# Fitting a nanobody to a DUF4279 domain-containing protein

This site on the DUF4279 domain-containing protein of *Stenotrophomonas maltophilia* mixes aromatic side chains with acidic and basic ones, across strands and neighboring loops. A binder must cover the hydrophobic patches without leaving nearby charges unsatisfied.

Target sequence: MIEKTTYAISLRITHPDMDASLFEGELGLAPEIFYTAGDPKLAGNGREIGGVRKESFWCHAYSIEDGDELEASLDKLVMGLERKKDFLRRIAASGGRAEFFIGWFSSTNSGFVLKSRTLRHLADLDLDLSFDIYPS

Starting nanobody: QVQLVESGGGLVQAGGSLRLSCAASGIISNIFTMGWYRQAPGKERELVAGIVLKGDYPYYADSVKGRFTISRDNAKNTVYLQMNSLKPEDTAVYYCAAGLGFRDDALYWGQGTQVTVSS

Co-folded model of the target and the binder:
Amino acid sequence: MIEKTTYAISLRITHPDMDASLFEGELGLAPEIFYTAGDPKLAGNGREIGGVRKESFWCHAYSIEDGDELEASLDKLVMGLERKKDFLRRIAASGGRAEFFIGWFSSTNSGFVLKSRTLRHLADLDLDLSFDIYPS
Amino acid sequence: QVQLVESGGGLVQAGGSLRLSCAASGIISNIFTMGWYRQAPGKERELVAGIVLKGDYPYYADSVKGRFTISRDNAKNTVYLQMNSLKPEDTAVYYCAAGLGFRDDALYWGQGTQVTVSS
């Protein structure tokens, strides 16, 4: 039995002031969570807990096929965003940031290769990679 | 619709202990961390402790290291904060949170529970 390295990928956008409620329509991806800069911070029951969100945030969680390597998944996902290039570049040009956010979980020696072609595609769309790595 | 419900707050004398609980419900996809923030009157909300849900790896603010312990009951979907050697400076509303960023805002919040430490 081989212990699996596991990972999760989401597309995340932050922006100083754009209305995040519009990002679903631009990207064709349903958000798991979003808020717009200036929104009050809320508990799950809708009660305000004080303070406001300082930036807009939007997050779509991808479903990843079991057994796919990280690079193969990223290649598919970046290709799926090619038609959204103008929007993604607009985010970057106006002070925002779009990224694939990756959680990486492994109990053993692990690693991956990101091919230069995939890195060029990410850069062409102004997409960053962000990793949270959890060794155990 | 993630719901985080805190309990266990109250009034305690300095040097005493309290245990806070946070029960989570709803679907939490792509959330890797849970934890606790606190806000004293007139101060900004600050991170107290967090726990990485896979592997139960805890981390703490310097001000509480050695006194507070965060833990999780996977079967109950509940995160705990054991607070020992409490000081008046620990007086605050304590908020459970999920989707903790590195010194950044959390994605989901609870309603808060008051902890008051009297001298």
């Amino acid at each position: 039995m081989i212990e699996k390295t596991t990972y999760a990928i989401s597309l995340r956008i932050t922006h100083p002031d754009m209305d995040a409620s519009l990002f679903e329509g631009e990207l064709g991806l349903a958000p798991e969570i979003f808020y717009t800069a200036g929104d009050p911070k809320l508990a799950g029951n809708g009660r305000e807990i004080g303070g406001v969100r300082k930036e807009s945030f939007w997050c779509h969680a991808y479903s990843i096929e079991d057994g796919d390597e990280l690079e193969a998944s990223l290649d598919k996902l970046v290709m799926g965003l090619e038609r959204k290039k103008d929007f993604l570049r607009r985010i970057a040009a106006s002070g925002g940031r779009a990224e694939f956010f990756i959680g990486w979980f492994s109990s053993t020696n692990s690693g991956f290769v990101l091919k230069s072609r995939t890195l060029r595609h990410l850069a062409d769309l102004d997409l960053d990679l962000s990793f949270d790595i959890y060794p155990s | 619709q993630v719901q985080l419900v805190e309990s266990g707050g109250g009034l305690v004398q300095a040097g005493g202990s309290l245990r806070l609980s946070c029960a989570a419900s709803g679907i939490i996809s792509n959330i890797f961390t849970m934890g606790w923030y606190r806000q004293a009157p007139g101060k900004e909300r600050e991170l107290v402790a967090g726990i990485v849900l896979k592997g139960d790896y805890p981390y703490y603010a310097d001000s509480v290291k050695g006194r507070f312990t965060i833990s999780r009951d996977n079967a109950k979907n509940t995160v705990y904060l054991q607070m020992n050697s409490l000081k008046p400076e620990d007086t605050a509303v304590y908020y459970c949170a999920a989707g903790l960023g590195f010194r950044d805002d959390a994605l989901y919040w609870g309603q808060g529970t008051q902890v008051t430490v009297s001298s």

All structures and effects on binding described here are computed predictions, not laboratory measurements. Numbering is sequential along each chain, not by an antibody scheme. Each design edits the baseline, the best binder so far, and edits carry forward only where stated. Residues are the binder's unless introduced as the target's.

## 1. Phe32Leu + Phe102Ser + Leu107Asn

In CDR1, Phe32 rests against target Ala8, Phe101, Gly103, Phe105 and Tyr134. In CDR3, Phe102 has no steady partner, while Leu107 meets target Phe57 and Arg53.

The edits are expected to help and become the baseline. Leu32 keeps the aromatic contacts, Ser102 hydrogen-bonds to target Asp132 through backbone and side chain, and Asn107 bonds to target Tyr35. Better polar pairing probably contributes, though no edit is isolated.

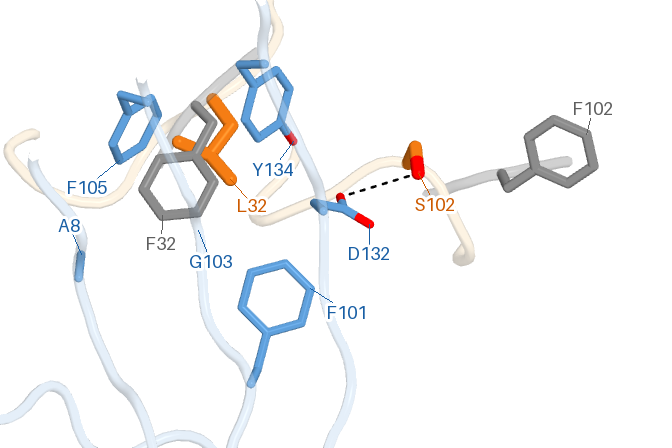
Phe32Leu + Phe102Ser near target Phe105, Asp132 and Tyr134, with old side chains gray, new ones orange and target residues blue. In every panel, a dashed line is a polar contact in that particular model; some don't hold up in repeat predictions, and the text doesn't count them.

## 2. Asn30Asp + Asp104Ile

Asn30 in CDR1 hydrogen-bonds to target Glu32; Asp104 in CDR3 has no steady contact.

This pair is predicted to diminish binding. Ile104 remains unengaged, while Asp30 loses the bond and puts one carboxylate beside another, suggesting repulsion.

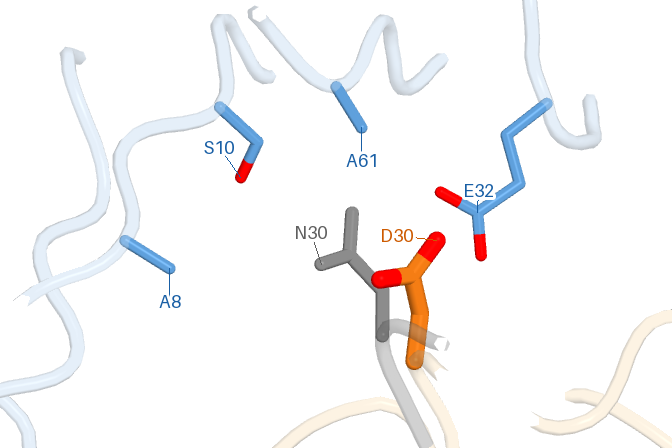
Asn30Asp beside target Glu32 and Ala61.

## 3. Lys54Met + Ser102Trp + Arg103Ser

Lys54 in CDR2 touches target Phe105. Ser102 bonds to target Asp132, and Arg103 to target Glu99 and Ser130.

A weaker binder is expected. Met54 adds contact with target Tyr134, but Ser103 disengages and Trp102 keeps only its backbone bond. Losing the hydroxyl at 102 may outweigh the extra packing.

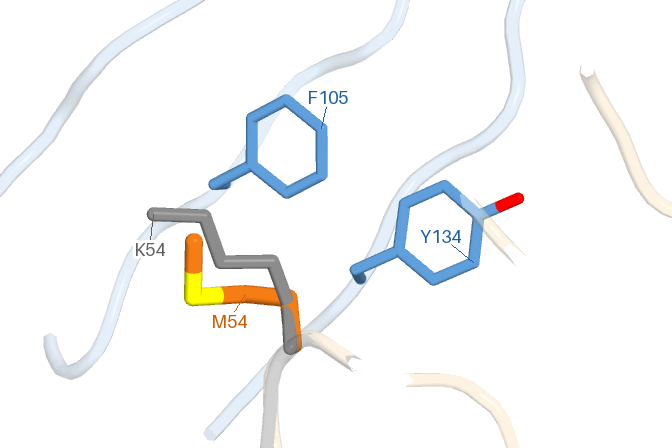
Lys54Met beside target Phe105 and Tyr134.

## 4. Gly101Ser + Asp104Trp

In CDR3, Gly101 only grazes target Arg12, Phe101, Asp132 and Tyr134, and Asp104 lacks a partner.

The pair is predicted to boost binding and joins the baseline. Ser101 settles against target Phe101, and Arg103 switches its salt bridge to target Asp132. Serine may fill space or steady the loop; Trp104 makes no lasting contact, so its role is unexplained.

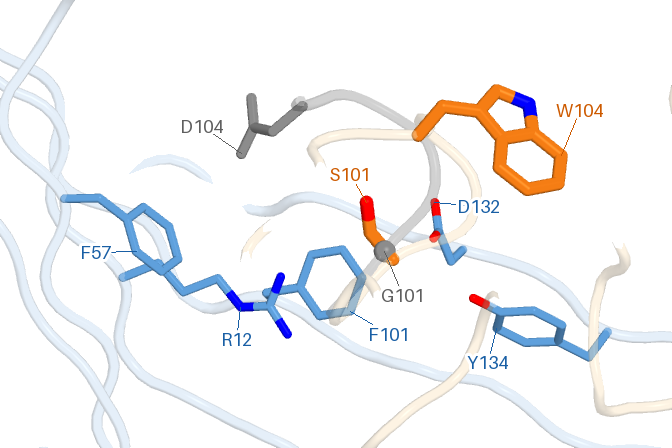
Gly101Ser + Asp104Trp with target Arg12, Phe101 and Asp132.

## 5. Leu100Trp + Ala106Gly + Tyr108Thr

In CDR3, Leu100 touches target Phe57, and Tyr108 target Ile33. The backbones of Leu100 and Ala106 bond to target Arg12 and Arg53, respectively.

These edits are expected to hurt badly. Trp100 lies against target Glu32 and Ile33, both backbone bonds disappear, and Thr108 scarcely makes contact. The bulky indole may displace a loop that glycine also loosens.

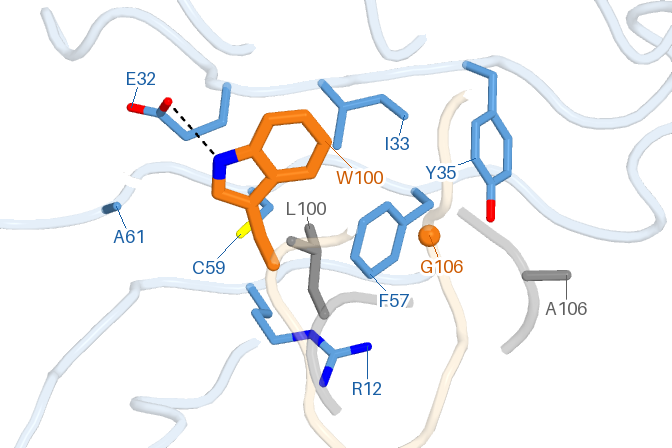
Leu100Trp + Ala106Gly near target Arg12, Glu32 and Ile33.

## 6. Leu32Ile + Leu100Ile + Ala106Leu

Leu32 contacts target Phe105 and Tyr134, while Leu100 and Ala106 supply their backbone bonds.

The design is expected to be a weaker binder. Both bonds survive and Ile100 gains packing, but Ile32 loses target Phe105 and Val52 loses target Tyr134. Branching nearer the backbone may fit this aromatic patch less well.

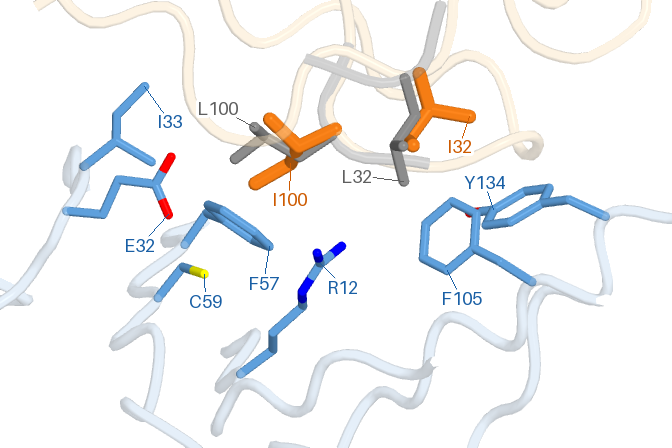
Leu100Ile + Leu32Ile near target Phe57, Phe105 and Tyr134.

## 7. Asn30Lys + Asn107Tyr + Tyr108His

Asn30 and Asn107 hydrogen-bond to target Glu32 and Tyr35, respectively; Tyr108 leans on target Ile33.

Predicted binding falls sharply. Lys30 and Tyr107 make packing contacts without those bonds, and His108 hardly reaches target Ile33. Lysine forms no salt bridge, and bulk seems a poor substitute for the short amides.

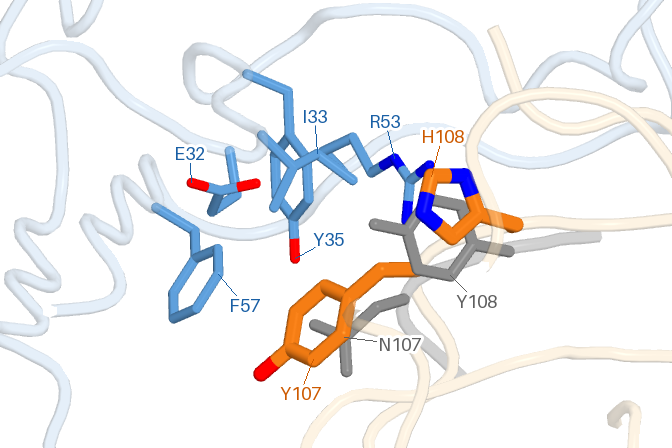
Asn107Tyr + Tyr108His near target Ile33 and Tyr35.

## 8. Ser101Glu + Ser102Arg + Arg103Gly

Ser101 touches target Phe101, Ser102 bonds to target Asp132 and Tyr134, and Arg103 to target Ser130 and Asp132.

A much weaker binder is expected. Arg102 forms a salt bridge with target Asp132 but loses serine's backbone bonds, Glu101 moves to target Phe57, and Gly103 disengages. The new charge pair apparently cannot offset the rearrangement.

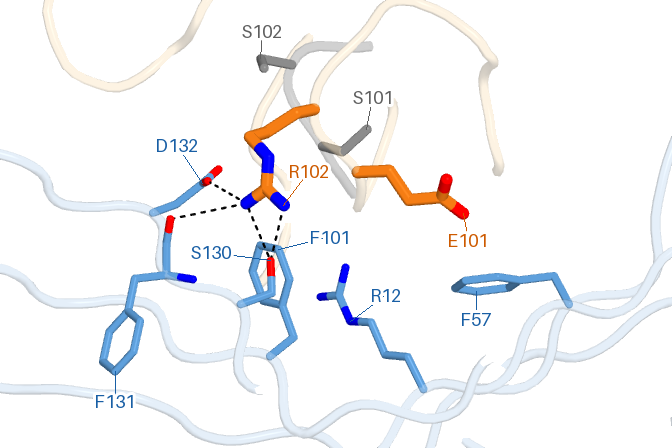
Ser102Arg + Ser101Glu near target Phe57 and Asp132, with the old binder laid onto the new pose.

## 9. Leu100Val + Ser102Asp

Leu100 meets target Arg12 and Phe57, and the Ser102 hydroxyl bonds to target Asp132.

Together these edits are predicted to diminish binding greatly. Val100 retains both partners, whereas Asp102 sets a negative charge against target Asp132. Repulsion is the likelier cause.

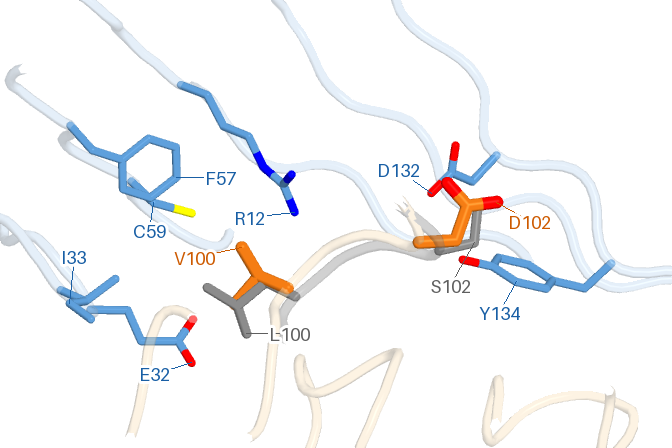
Leu100Val + Ser102Asp near target Arg12, Phe57 and Asp132.

## 10. Ile28Ser + Ser101Gly + Asn107Asp

Ile28 in CDR1 has no steady partner, Ser101 touches target Phe101, and Asn107 bonds to target Tyr35 and Arg53.

The combination is expected to hurt. Ser28 gains a bond to target Glu32 and Asp107 keeps both partners, but Gly101 makes only glancing contact. The missing side chain at 101 is a plausible cost.

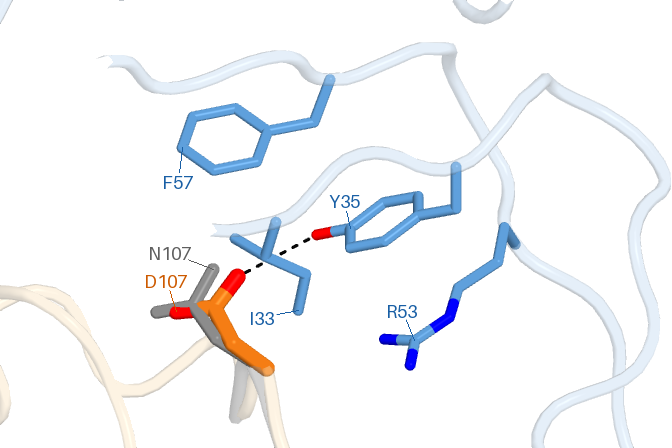
Asn107Asp beside target Tyr35 and Arg53.

## 11. Lys54Phe + Tyr57Phe + Arg103Lys

In CDR2, Lys54 lies against target Phe105 and Tyr134, and Tyr57 bonds to the backbone of target Pro135. Arg103 engages target Ser130 and Asp132.

Predicted binding is essentially unchanged. Phe54 extends to target Pro135 and Ser136, while Phe57 and Lys103 lose their polar contacts. Either packing compensates or those bonds matter little.

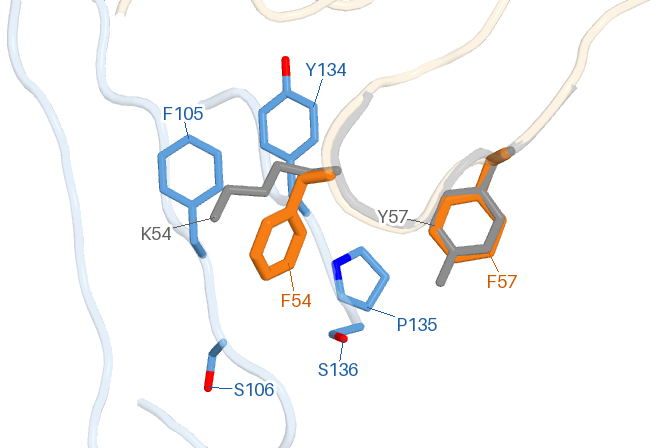
Lys54Phe + Tyr57Phe near target Phe105, Tyr134 and Pro135.

## 12. Ser101Gly + Ser102Tyr + Asn107Asp

The two serines cover target Phe101, Asp132 and Tyr134; Asn107 bonds to target Tyr35.

This design is expected to bind far more weakly. Asp107 keeps its bond, but Gly101 loses packing and Tyr102 trades hydrogen bonds for contact with target Phe101. The ring probably cannot fit where serine sits.

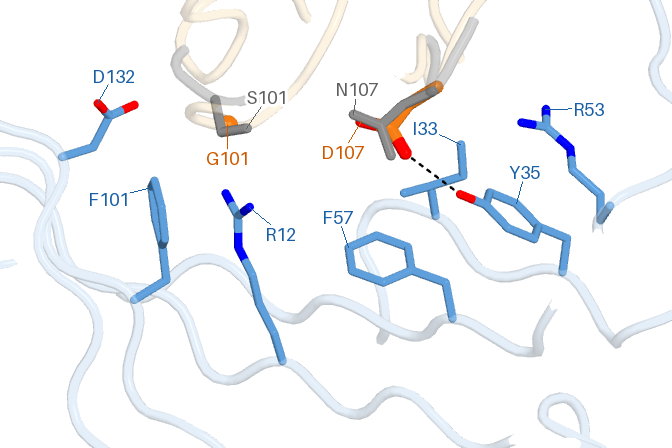
Asn107Asp + Ser101Gly near target Tyr35, Arg53 and Phe101.

## 13. Leu32Phe + Tyr108Glu

Leu32 rests on target Phe105 and Tyr134, and Tyr108 on target Ile33.

A large loss of binding is predicted. Phe32 adds target Phe101 and Gly103, and Glu108 still touches target Ile33, so contacts explain little. Placing a carboxylate against a hydrophobic side chain may be costly.

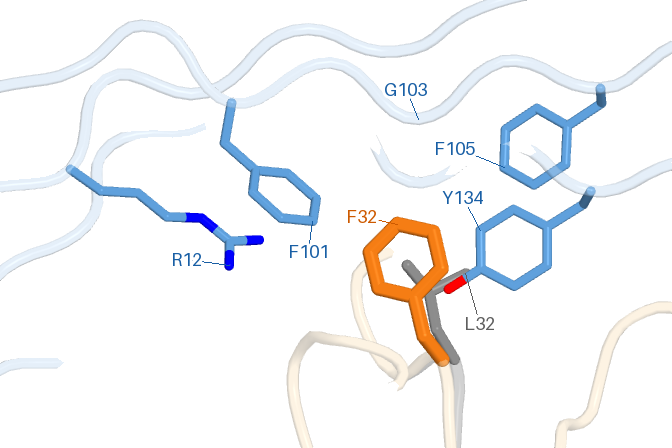
Leu32Phe among target Phe101, Phe105 and Tyr134.

## 14. Leu32Val + Leu100Phe + Ser101Tyr

All three positions touch aromatics: Leu32 meets target Phe105 and Tyr134, Leu100 target Phe57, and Ser101 target Phe101.

The edits are expected to hurt substantially. Val32 holds its contacts, but both new rings lean on target Arg12. The backbone bond at 100 disappears, as do Ser102's bonds to target Asp132, suggesting crowding.

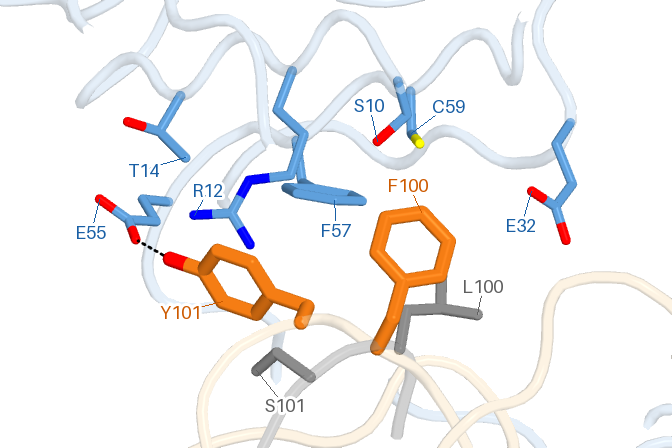
Leu100Phe + Ser101Tyr near target Arg12 and Cys59.

## 15. Tyr57Ile + Ser102His + Asn107Tyr

The old side chains hydrogen-bond to target Pro135, Asp132 and Tyr35, respectively.

Binding is predicted to drop steeply. All those bonds vanish: Ile57 and His102 merely brush the surface, while Tyr107 lies against target Ile33 and Tyr35. Lost polar pairing in CDR3 probably contributes.

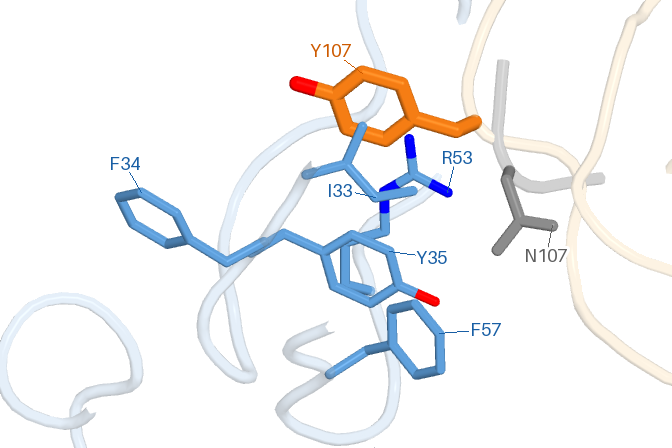
Asn107Tyr beside target Ile33 and Tyr35.

## 16. Leu32Tyr + Leu100Glu + Tyr108Lys

Between them, the old residues cover target Phe105, Tyr134, Phe57 and Ile33.

A far weaker binder is expected. Its placement is too uncertain to assign contacts, though introducing charges at two hydrophobic contacts could be responsible.

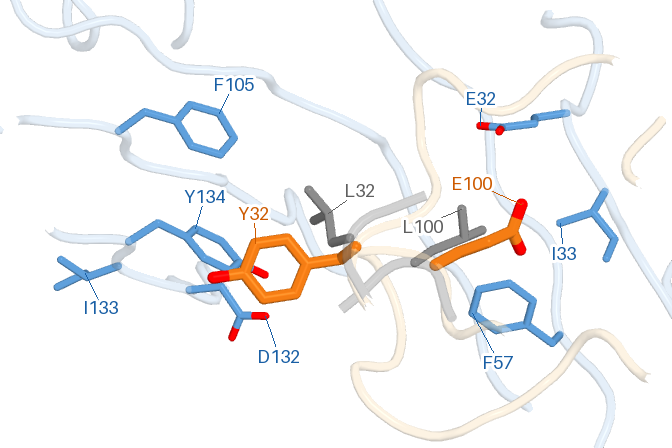
Leu100Glu + Leu32Tyr laid onto the baseline's pose, near target Phe57, Phe105 and Tyr134.

## 17. Leu32Arg + Tyr57Ile + Ser101Gln

Leu32 contacts target Phe105 and Tyr134, Tyr57 bonds to target Pro135, and Ser101 touches target Phe101.

These edits are predicted to boost binding and enter the baseline. Gln101 keeps the packing and adds a hydrogen bond to target Arg12, plausibly through its longer reach. Arg32 lies against both rings, an arrangement that can suit a cation. The bonds from Tyr57 and Arg103 are lost, so they appear dispensable.

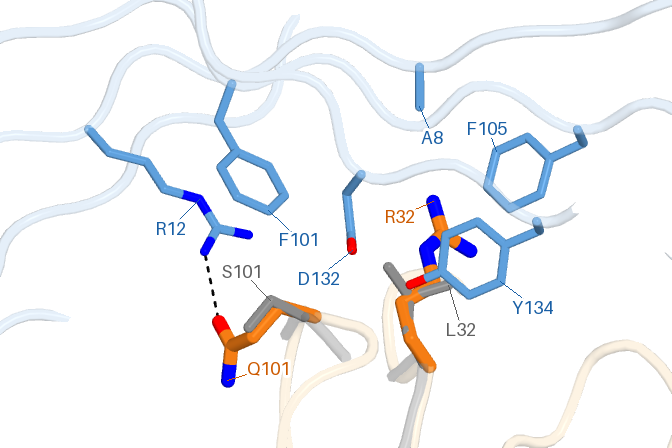
Ser101Gln + Leu32Arg near target Arg12, Phe101, Phe105 and Tyr134.

## 18. Arg32Leu + Ser102Tyr + Asn107Asp

Arg32 covers target Phe105 and Tyr134, Ser102 bonds to target Asp132 and Tyr134, and Asn107 to target Tyr35.

The combination is expected to hurt greatly. Leu32 shifts to target Phe101, while Asp107 keeps its bonds. Tyr102 still bonds to target Asp132 but loses the backbone pairing, again suggesting too much bulk.

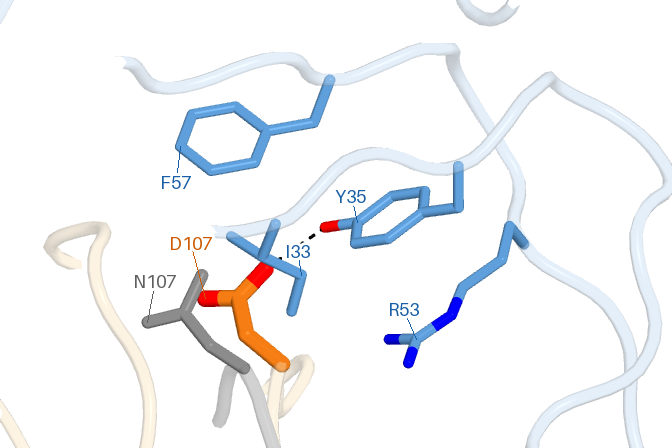
Asn107Asp near target Tyr35 and Arg53.

## What this target wants from a binder

Design 17 is the best overall and is expected to be a much stronger binder than the start. It carries Phe32Arg + Tyr57Ile + Gly101Gln + Phe102Ser + Asp104Trp + Leu107Asn.

Final sequence: QVQLVESGGGLVQAGGSLRLSCAASGIISNIRTMGWYRQAPGKERELVAGIVLKGDIPYYADSVKGRFTISRDNAKNTVYLQMNSLKPEDTAVYYCAAGLQSRWDANYWGQGTQVTVSS

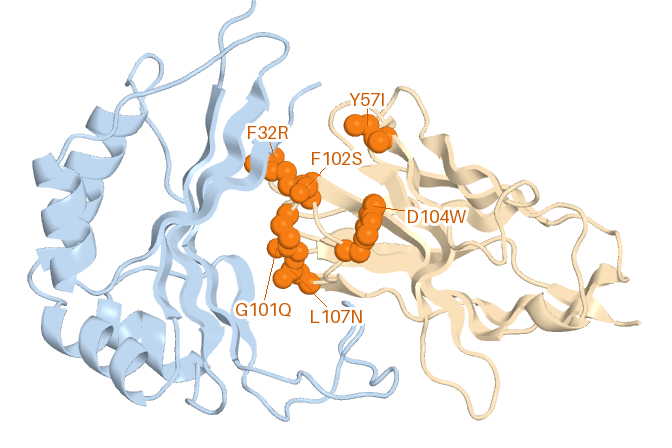
The final complex, with the target pale blue, the binder pale orange and side chains that differ from the start as orange spheres.

Because edits always come in groups, preferences at single positions are inferences. In CDR3, the predictions favor leucine at 100, glutamine at 101 spanning target Arg12 and Phe101, and a small hydroxyl at 102 for target Asp132. They also favor a short amide at 107 for target Tyr35 and tyrosine at 108 over target Ile33.

Elsewhere, they favor Asn30 beside target Glu32 and long, flexible side chains at 32 and 54 over target Phe105 and Tyr134, though 54 seems to tolerate phenylalanine. Framework residues Gln3, Arg45, Tyr95, Trp109 and Gln111 hold the target loop from Lys41 to Gly50 but remain untested.

The predictions disfavor acids at 30 and 102, rings at 100 through 102, and charges at 100 or 108. Extra contacts appear to be a poor trade for CDR3's backbone hydrogen bonds.